Student: One residue stands out on this target, a cell wall protein from the fungus Venturia: a glutamate on a helix, with greasy neighbours and a second glutamate right beside it. What does a small two-helix binder need in order to sit there?
Target sequence: MRFTSLLSLACLTAATLAAPVEQAPKGFEVFEKSFSKIQSSLKGLTVAIKDLDTNARRGQDTTKQEQDIERRTTEVTQSLRDGASNIRKAAVLTTIEATSTIVPIEEMGSLTQKTVDAWIQAKPSIVRAGGRQAILKLLAAQETATDEFVDAVQAKMPLVTMTAARIYGQKARNQVDQAIAAFNKQ
Starting binder, the first baseline: NKIIKTLEEIKEELYKIKKFLIKKFYKNLGDGELAKELEALTVTVFSSIVAVRVMIDEEKAKQQ

A model of the two together, with the target as the first chain:
């Protein structure tokens, strides 16, 4: 069905976008800024998780790293919520603008996977420190914020890019669920 | 894995083509017919990139 679906998208684009639709440049800029802020917060969280795991494996006190992780996970969640709010206020993307969002979308996905991998690697250290339930609570908030962000992005995608937006949105949800599932295991 | 490596290489080439098409689109906004054709080609290449991403993800899932 992929071949047929792709051809249908191309045909719809040629037929449905003949009339000009004026889009404010501010709309696409809002997307870029939102993704950049989320990407930055994910990088900081990944470093913090790795630092906790390193200190724990060396038998060192992790109290400072535990507080840093809680703060930085909250920052990721807040960056997703702020991004969702700002994107909802922006204009619907033009077709060309929407095809250009694939770069920051894939970059965010790569960074999210690195954070998830860091969570999985650090899980034994976190559970041993008694942090399982605290991290599950933070990840649940991040899951909700991820849903809000994905929904906001999809609401601003033109029809011809909607299938792609759904594919990437589901991938983002699956990534957060991967971390949650790891912390639910013994 | 040779399959994943090849698909990643194809995806990178498709990104280059998309970038070129977007550049041509903005350069030719004054020619409405050409701009429409460039937009349609850009969507086609974009859709191909998404398809390749799905293929990569499916191939990685087989190896877990």
């Amino acid at each position: 069905m992929r071949f047929t679906s792709l051809l249908s998208l191309a045909c719809l684009t040629a037929a449905t976008l003949a009339a000009p639709v004026e889009q404010a440049p501010k709309g696409f800029e809002v997307f870029e800024k939102s993704f950049s802020k989320i990407q930055s917060s994910l990088k900081g969280l990944t470093v913090a998780i790795k630092d906790l795991d390193t200190n724990a494996r060396r038998g060192q006190d992790t109290t400072k790293q535990e507080q840093d992780i809680e703060r930085r996970t909250t920052e990721v969640t807040q960056s997703l919520r702020d991004g969702a709010s700002n994107i909802r206020k922006a204009a619907v993307l033009t077709t060309i603008e929407a095809t250009s969002t694939i770069v920051p979308i894939e970059e965010m996905g790569s960074l999210t996977q690195k954070t998830v991998d860091a969570w999985i690697q650090a899980k034994p250290s976190i559970v041993r420190a008694g942090g399982r339930q605290a991290i599950l609570k933070l990840l649940a908030a991040q899951e909700t914020a991820t849903d809000e962000f994905v929904d906001a992005v999809q609401a601003k995608m033109p029809l011809v890019t909607m299938t792609a937006a759904r594919i990437y949105g589901q991938k983002a949800r699956n990534q957060v669920d991967q971390a949650i599932a790891a912390f639910n295991k013994q | 894995n040779k399959i994943i490596k090849t698909l990643e290489e194809i995806k990178e080439e498709l990104y280059k083509i998309k970038k070129f098409l977007i550049k041509k689109f903005y350069k030719n906004l004054g020619d409405g017919e050409l701009a429409k054709e460039l937009e349609a080609l850009t969507v086609t290449v974009f859709s191909s990139i998404v398809a390749v991403r799905v293929m990569i993800d499916e191939e990685k899932a087989k190896q877990q």

Tutor: That glutamate is the target's Glu106. In the starting model, the binder's Lys11 and Arg53 both form salt bridges with it, while Phe46 covers nonpolar surface nearby. Everything here, structures and outcomes alike, is computed; no affinity has been measured. All changes are in the binder.

Student: Take p.Lys11Leu/Lys36Asp/Phe46Val. On helix 1, Lys11 pairs with the target's Glu106. On helix 2, Lys36 has no steady contact, and Phe46 lies against the target's Thr99, Ile102, Thr161 and Ala164. What happens?

Tutor: This mutant is a much poorer predicted binder, so the baseline stands. The model finds no trustworthy placement, so there are no new contacts to read. Leucine cannot replace lysine's charge opposite Glu106, which may contribute.

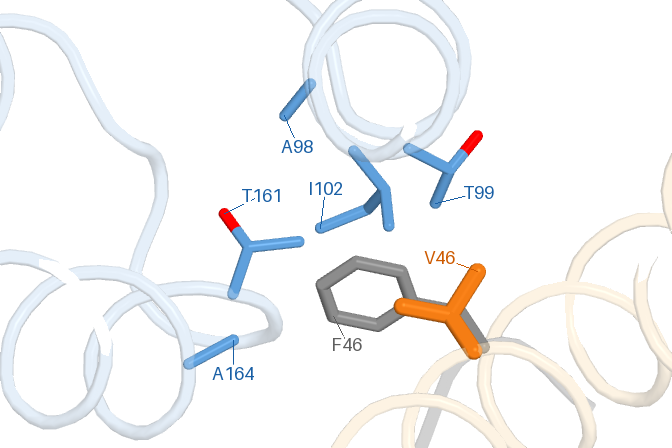
The p.Phe46Val change, with the old side chain in gray, the new one in orange and the target's Ala98, Thr99, Ile102, Thr161 and Ala164 in blue. Only one of the repeated predictions is pictured each time, with dashes for its possible hydrogen bonds; the discussion ignores those that don't recur across predictions.

Student: What about p.Val43Thr/Arg53Trp/Met55Arg, all on helix 2? Val43 only grazes the target's Thr95 and Thr99. Arg53 pairs with Glu106 and lies on Tyr168, though close to the like-charged Lys171. Met55 touches nothing steadily.

Tutor: Predicted binding is reduced, and the baseline is kept. Thr43 now meets the target's Val160, and Trp53 reaches Ile102, Ile105 and Glu106, with a hydrogen bond to Glu106. Arg55 still finds no partner. Tryptophan gains surface but has no positive charge, so the lost salt bridge is a plausible cost.

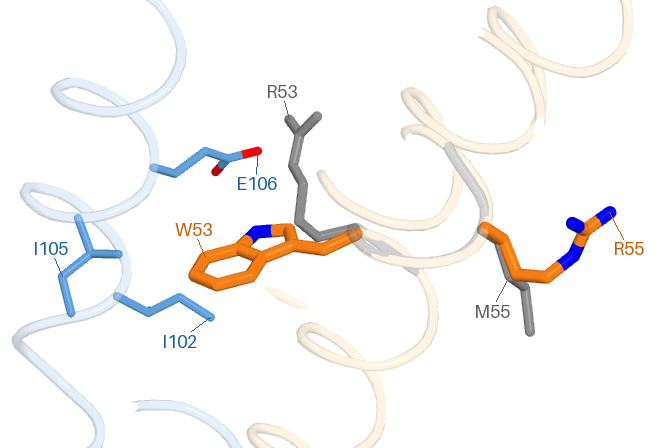
The p.Arg53Trp/Met55Arg changes, with the target's Ile102, Ile105 and Glu106.

Student: Now p.Ile22Val/Glu39Leu/Phe46Arg/Ile49Glu. Ile22, on helix 1, rests on the target's Ile96. On helix 2, Glu39 lies along Thr95 and Ile96, Phe46 covers its four residues, and Ile49 meets Ile102.

Tutor: It is predicted to bind far worse, leaving the baseline as it was. Again the binder has no reliable position. Two of the changes put charges where nonpolar side chains had met Ile102, and that is probably unfavorable.

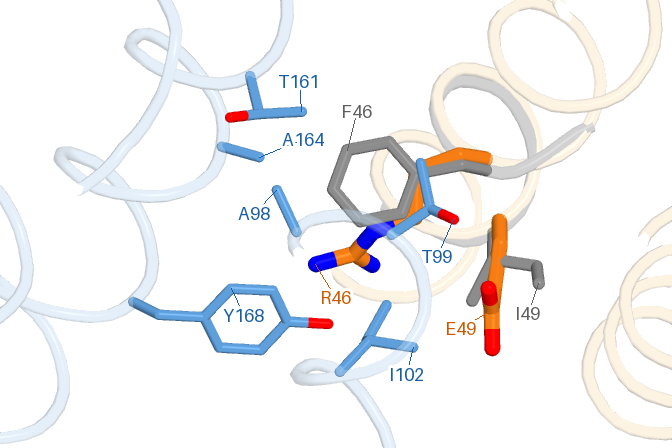
The p.Phe46Arg/Ile49Glu changes, with the target's Ala98, Thr99, Ile102, Thr161, Ala164 and Tyr168.

Student: And p.Glu39Tyr/Phe46Asn/Ser47Val? In the same baseline, Glu39 touches the target's Thr95 and Ile96, Phe46 covers Thr99, Ile102, Thr161 and Ala164, and Ser47 has no steady contact.

Tutor: This one is computed to be highly unfavorable and is not carried forward. With no dependable pose, the contacts cannot say which of the three changes matters.

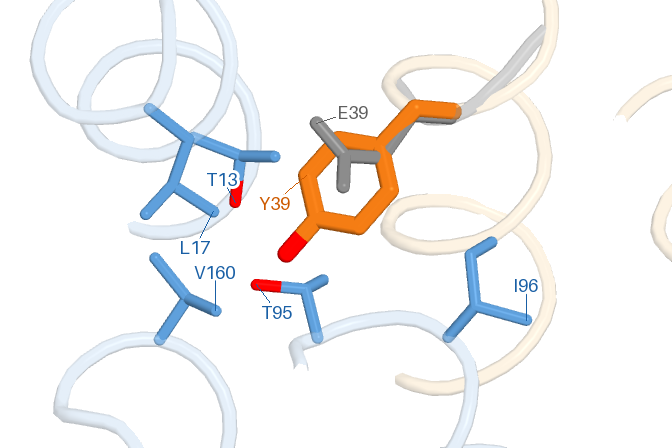
The p.Glu39Tyr change, with the target's Thr13, Leu17, Thr95, Ile96 and Val160.

Student: p.Lys11Arg/Ala51Pro/Met55Asn keeps a positive charge opposite the target's Glu106, where Lys11 makes its salt bridge. Ala51 and Met55, on helix 2, have no steady contacts. Does that help?

Tutor: The changes are predicted to diminish binding greatly, and the baseline remains. The model cannot place the mutant convincingly. Proline tends to break helices, so Pro51 is a reasonable suspect, but Arg11 is not cleared.

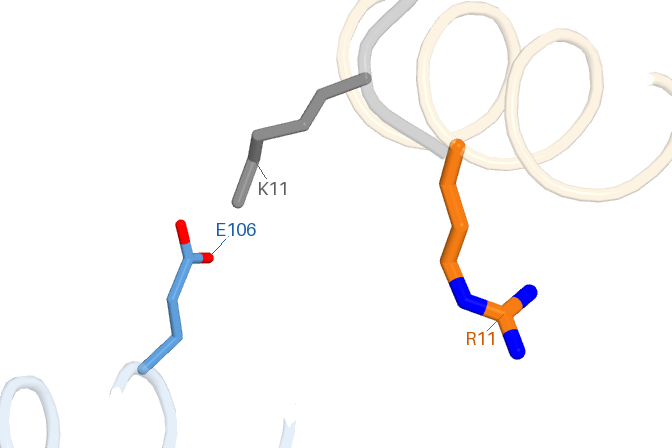
The p.Lys11Arg change, with the target's Glu106.

Student: Next, p.Lys18His/Glu39Thr/Thr42Ala/Phe46Val. On helix 1, Lys18 hydrogen-bonds to the backbone of the target's Thr99. On helix 2, Glu39 touches Thr95 and Ile96, Thr42 touches Ile96 and Thr99, and Phe46 covers its usual four.

Tutor: This mutant is a far better predicted binder and becomes the baseline. His18 keeps the backbone bond, adds one to Thr99 itself and also touches Ser100. Thr39 holds the old contacts, Ala42 keeps Thr99, and Val46 keeps Thr99 and Ile102. The whole pose shifts, so no single change earns the credit, though the extra Thr99 bond may help. Val46 was also in the first failed mutant, so it does not by itself rule out a good result.

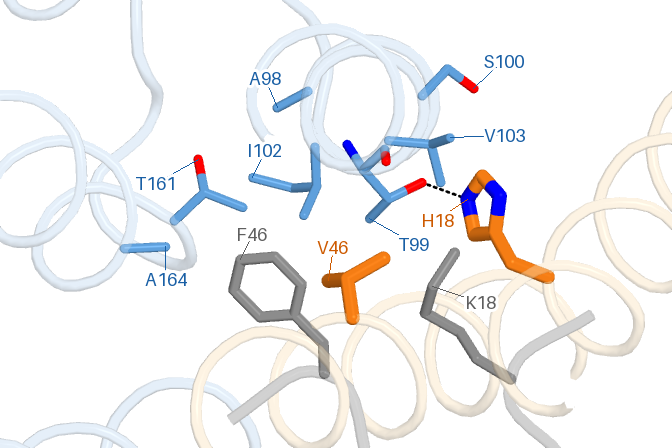
The p.Lys18His/Phe46Val changes, with the target's Ala98, Thr99, Ser100, Ile102, Val103, Thr161 and Ala164.

Student: From there, p.Ile3Leu/Tyr15Lys/Ser47Asn. Ile3 has no steady contact. Tyr15, on helix 1, touches the target's Val103 and hydrogen-bonds to Glu106. Ser47, on helix 2, brushes Leu9, Leu12 and Thr13.

Tutor: Predicted binding is improved, and this is the new baseline. Lys15 stays on Val103 and forms a salt bridge with Glu107; Asn47 brushes Val160, and Leu3 remains without a contact. A positive charge suits this acidic pair, a likely but unisolated reason.

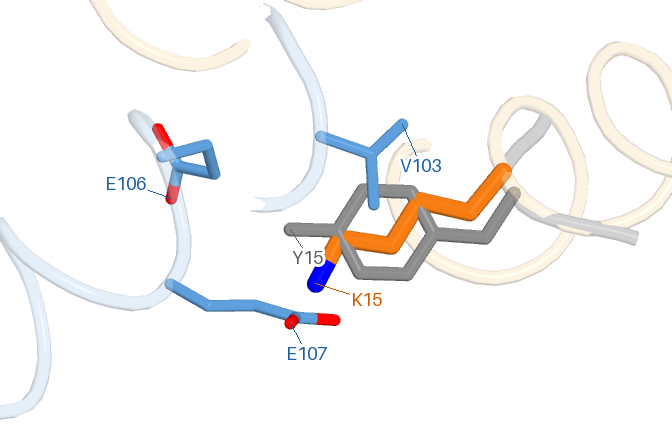
The p.Tyr15Lys change, with the target's Val103, Glu106 and Glu107.

Student: Then p.Lys15Glu/Phe25Leu/Lys27Glu, all on helix 1, reverses that charge. Lys15 holds the target's Val103 and Glu107, Phe25 covers Ile96, and Lys27 is free of steady contact.

Tutor: It is predicted to bind much worse, so the baseline holds. Glu15 still touches Val103 but now sits near Glu106, Leu25 stays on Ile96, and Glu27 gains nothing. His18 also loses its bond to Thr99 itself. Like charges repel, which probably hurts at position 15.

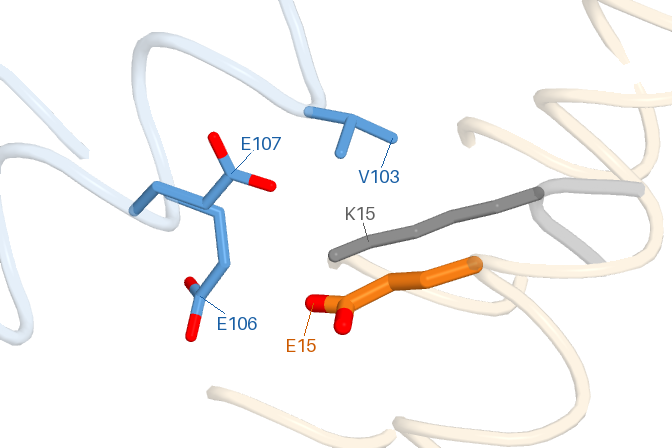
The p.Lys15Glu change, with the target's Val103, Glu106 and Glu107.

Student: If charge matters, try p.Lys15Arg/Tyr26Glu/Val46Leu. Lys15 has the contacts you just gave, Tyr26 on helix 1 lightly meets the target's Pro25, Ile96 and Glu97, and Val46 lies on Thr99 and Ile102.

Tutor: Arginine keeps the charge, yet the mutant is a far poorer predicted binder and is dropped. Arg15 only skims Glu106, Glu26 loses steady contact, and Leu46 adds Thr161 to its contacts. The pose moves as well. Losing the Glu107 salt bridge may contribute, but the changes are not separated.

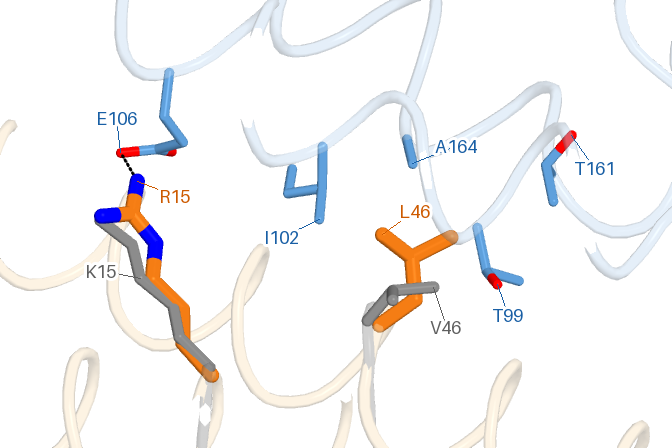
The p.Lys15Arg/Val46Leu changes, with the target's Thr99, Ile102, Glu106, Thr161 and Ala164.

Student: How about p.Ala42Gly/Val43Leu/Asp57Asn on helix 2? Ala42 touches the target's Thr99, Val43 touches Thr99 and Val160, and Asp57 forms a salt bridge with Lys171.

Tutor: Predicted binding is greatly reduced, and the baseline is unchanged. No believable pose emerges. Glycine loosens helices, which is one possible reason among three changes.

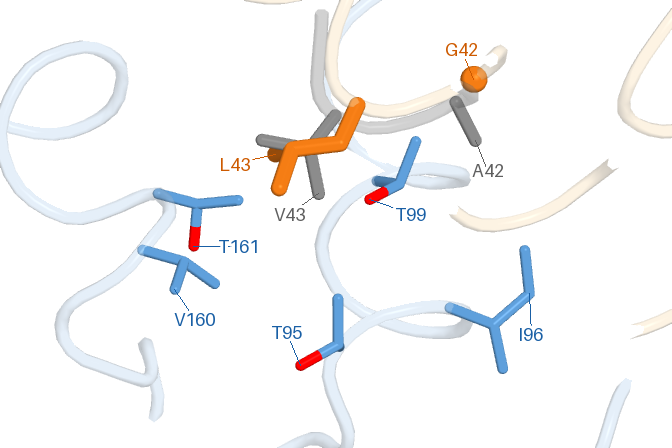
The p.Ala42Gly/Val43Leu changes, with the target's Thr95, Ile96, Thr99, Val160 and Thr161.

Student: And p.Tyr26Glu/Lys27Arg/Asp57Ala? Tyr26 has its light contacts with the target's Pro25, Ile96 and Glu97, Lys27 has none that last, and Asp57 pairs with Lys171.

Tutor: The mutant is computed to be very unfavorable, so it is set aside. None of the three new side chains has a steady contact. Lys15 switches from Glu107 to Glu106, and Arg53 loses its salt bridge with Glu106. Placing an acid near the target's Glu97 is a plausible problem, and Glu26 was also in an earlier poor mutant.

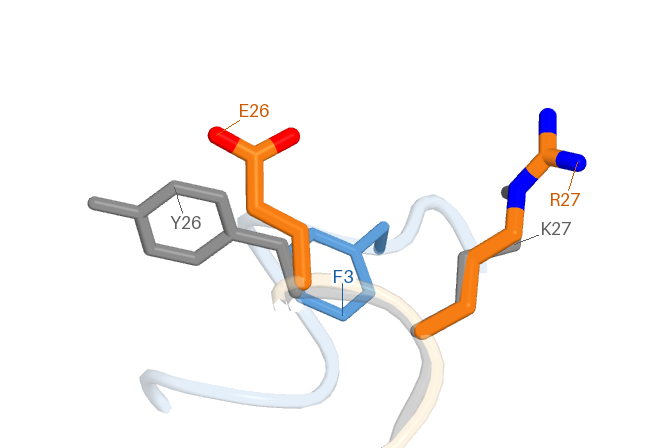
The p.Tyr26Glu/Lys27Arg changes, with the target's Phe3.

Student: p.Lys15Val/Val46Ser/Asp57Gln removes two charges at once. Lys15 pairs with the target's Glu107 and touches Val103, Val46 lies on Thr99 and Ile102, and Asp57 pairs with Lys171. Is that ruinous?

Tutor: Surprisingly, predicted binding is essentially unchanged, and the baseline is retained. Val15 keeps Val103, Ser46 hydrogen-bonds to Thr99 and still touches Ile102, and Gln57 just grazes Ile167 and Lys171. The new Thr99 bond may offset some of the loss, but the contacts do not fully explain the tie.

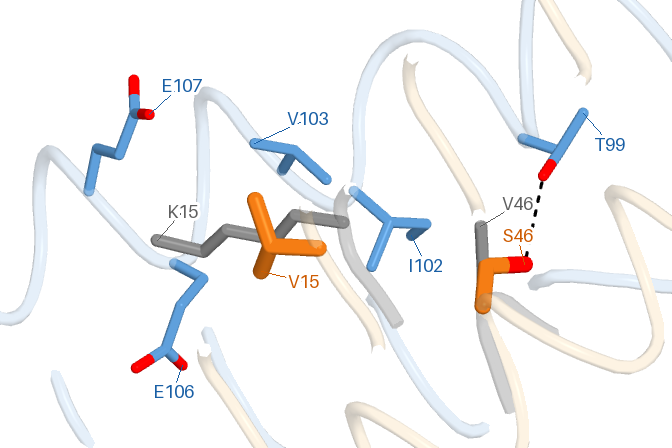
The p.Lys15Val/Val46Ser changes, with the target's Thr99, Ile102, Val103, Glu106 and Glu107.

Student: Now p.Lys15Leu/Val46Ile/Val50Ala/Val54Ala. Lys15 and Val46 are as before; on helix 2, Val50 touches the target's Ala164, Ile167 and Tyr168, and Val54 touches Ile167.

Tutor: It is predicted to bind worse, so the baseline stays. Leu15 moves to Ile102, Ile46 adds Thr161, Ala50 keeps all three contacts, and Ala54 hardly reaches Ile167. The Glu107 salt bridge and His18's bond to Thr99 itself are gone, perhaps part of the cost.

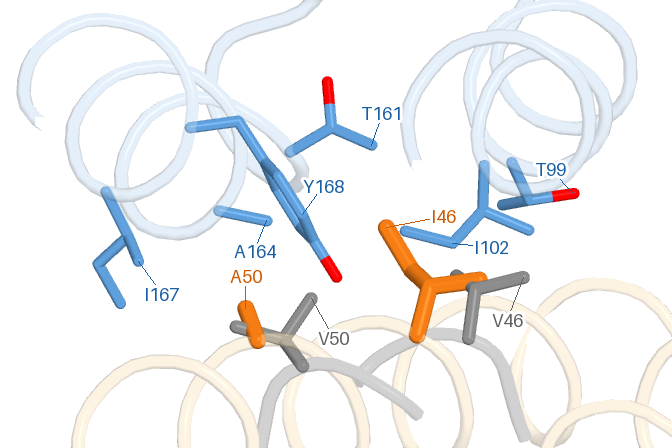
The p.Val46Ile/Val50Ala changes, with the target's Thr99, Ile102, Thr161, Ala164, Ile167 and Tyr168.

Student: What does p.Lys11Met/Ile22Leu/Ile49Glu do? Lys11 pairs with the target's Glu106, Ile22 rests on Ile96, and Ile49 lightly meets Val103 and Tyr168.

Tutor: These changes are predicted to diminish binding strongly and are not kept. Met11 scarcely meets Glu106, Leu22 covers Ile96 and Ser100, and Glu49 retains only its light contacts. Methionine cannot form Lys11's salt bridge, a likely part of the loss.

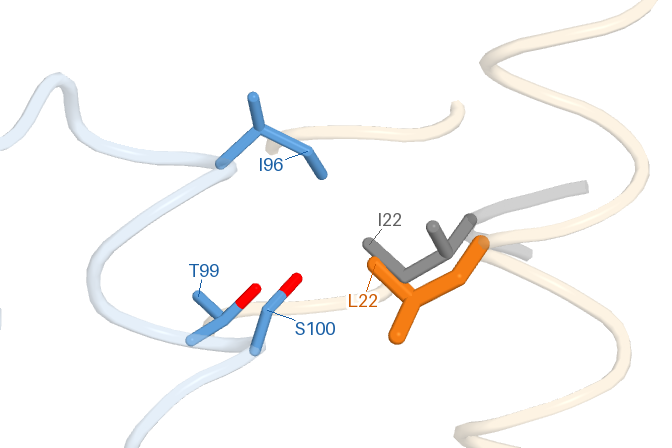
The p.Ile22Leu change, with the target's Ile96, Thr99 and Ser100.

Student: Consider p.Ile22Val/Ala42Glu/Val43Leu. Ile22 sits on the target's Ile96, Ala42 on Thr99, and Val43 on Thr99 and Val160.

Tutor: This is a much poorer predicted binder, and the baseline survives. Val22 just reaches Ser100, Glu42 touches Ile96 and hydrogen-bonds to Thr99, and Leu43 keeps Thr99 only. His18 loses its contacts with the Thr99 side chain. Glutamate is far larger than alanine, so crowding is possible.

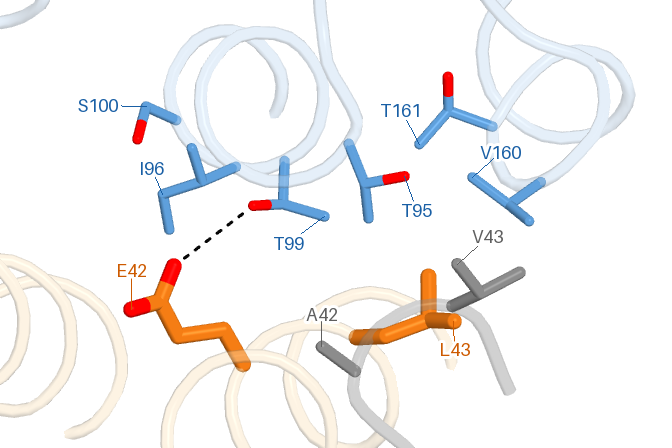
The p.Ala42Glu/Val43Leu changes, with the target's Thr95, Ile96, Thr99, Ser100, Val160 and Thr161.

Student: And p.Ile22Val/Phe25Tyr/Val50Ala? Ile22 and Phe25 both cover the target's Ile96, and Val50 touches Ala164, Ile167 and Tyr168.

Tutor: The mutant is predicted to bind better and replaces the baseline. Val22 and Tyr25 both stay on Ile96, and Ala50 keeps Ala164 and Tyr168. His18 adds Val103, and Asn47 hydrogen-bonds to the backbone of Val160. Tyr25 keeps an aromatic ring over Ile96, which may help, though the changes come together.

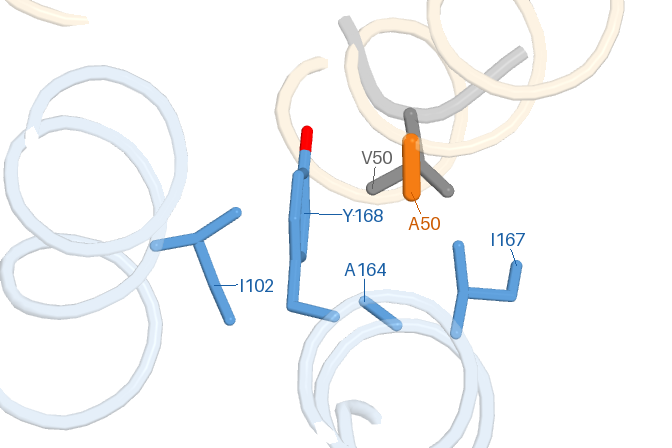
The p.Val50Ala change, with the target's Ile102, Ala164, Ile167 and Tyr168.

Student: So which design is the overall best?

Tutor: That last mutant, predicted to be far better than the starting design.
Final binder: NKLIKTLEEIKEELKKIHKFLVKKYYKNLGDGELAKELTALAVTVVNSIAAVRVMIDEEKAKQQ

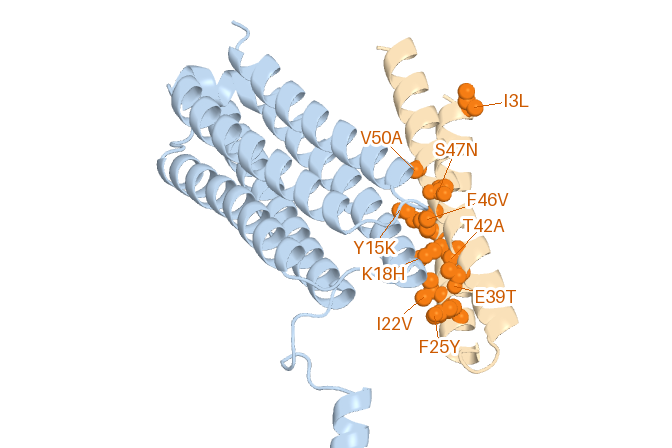
The whole final complex, with the target in pale blue, the binder in pale orange and the side chains that differ from the start as orange spheres.

Student: What does this target want from a binder?

Tutor: The predictions favor lysine at 11 and 15 and arginine at 53, facing the target's Glu106 and Glu107. Every mutant that replaces Lys11 or Arg53 does worse, always alongside other changes. At 15, avoid glutamate; valine is tolerated in one combination, so the charge there is helpful rather than proven essential. His18 suits Thr99, though no alternative has been tried since it came in.

Over Ile96, they favor a nonpolar side chain at 22 and an aromatic one at 25. On helix 2, small Ala42 and Ala50 and modest Val46 fit the best model, and serine at 46 is tolerated in one mutant. Keep 49 nonpolar, since both mutants with Glu49 fare badly. Asp57 pairs with Lys171, but glutamine can stand in within one combination. Be wary of glutamate at 26 and proline at 51, remembering that neither was tested alone.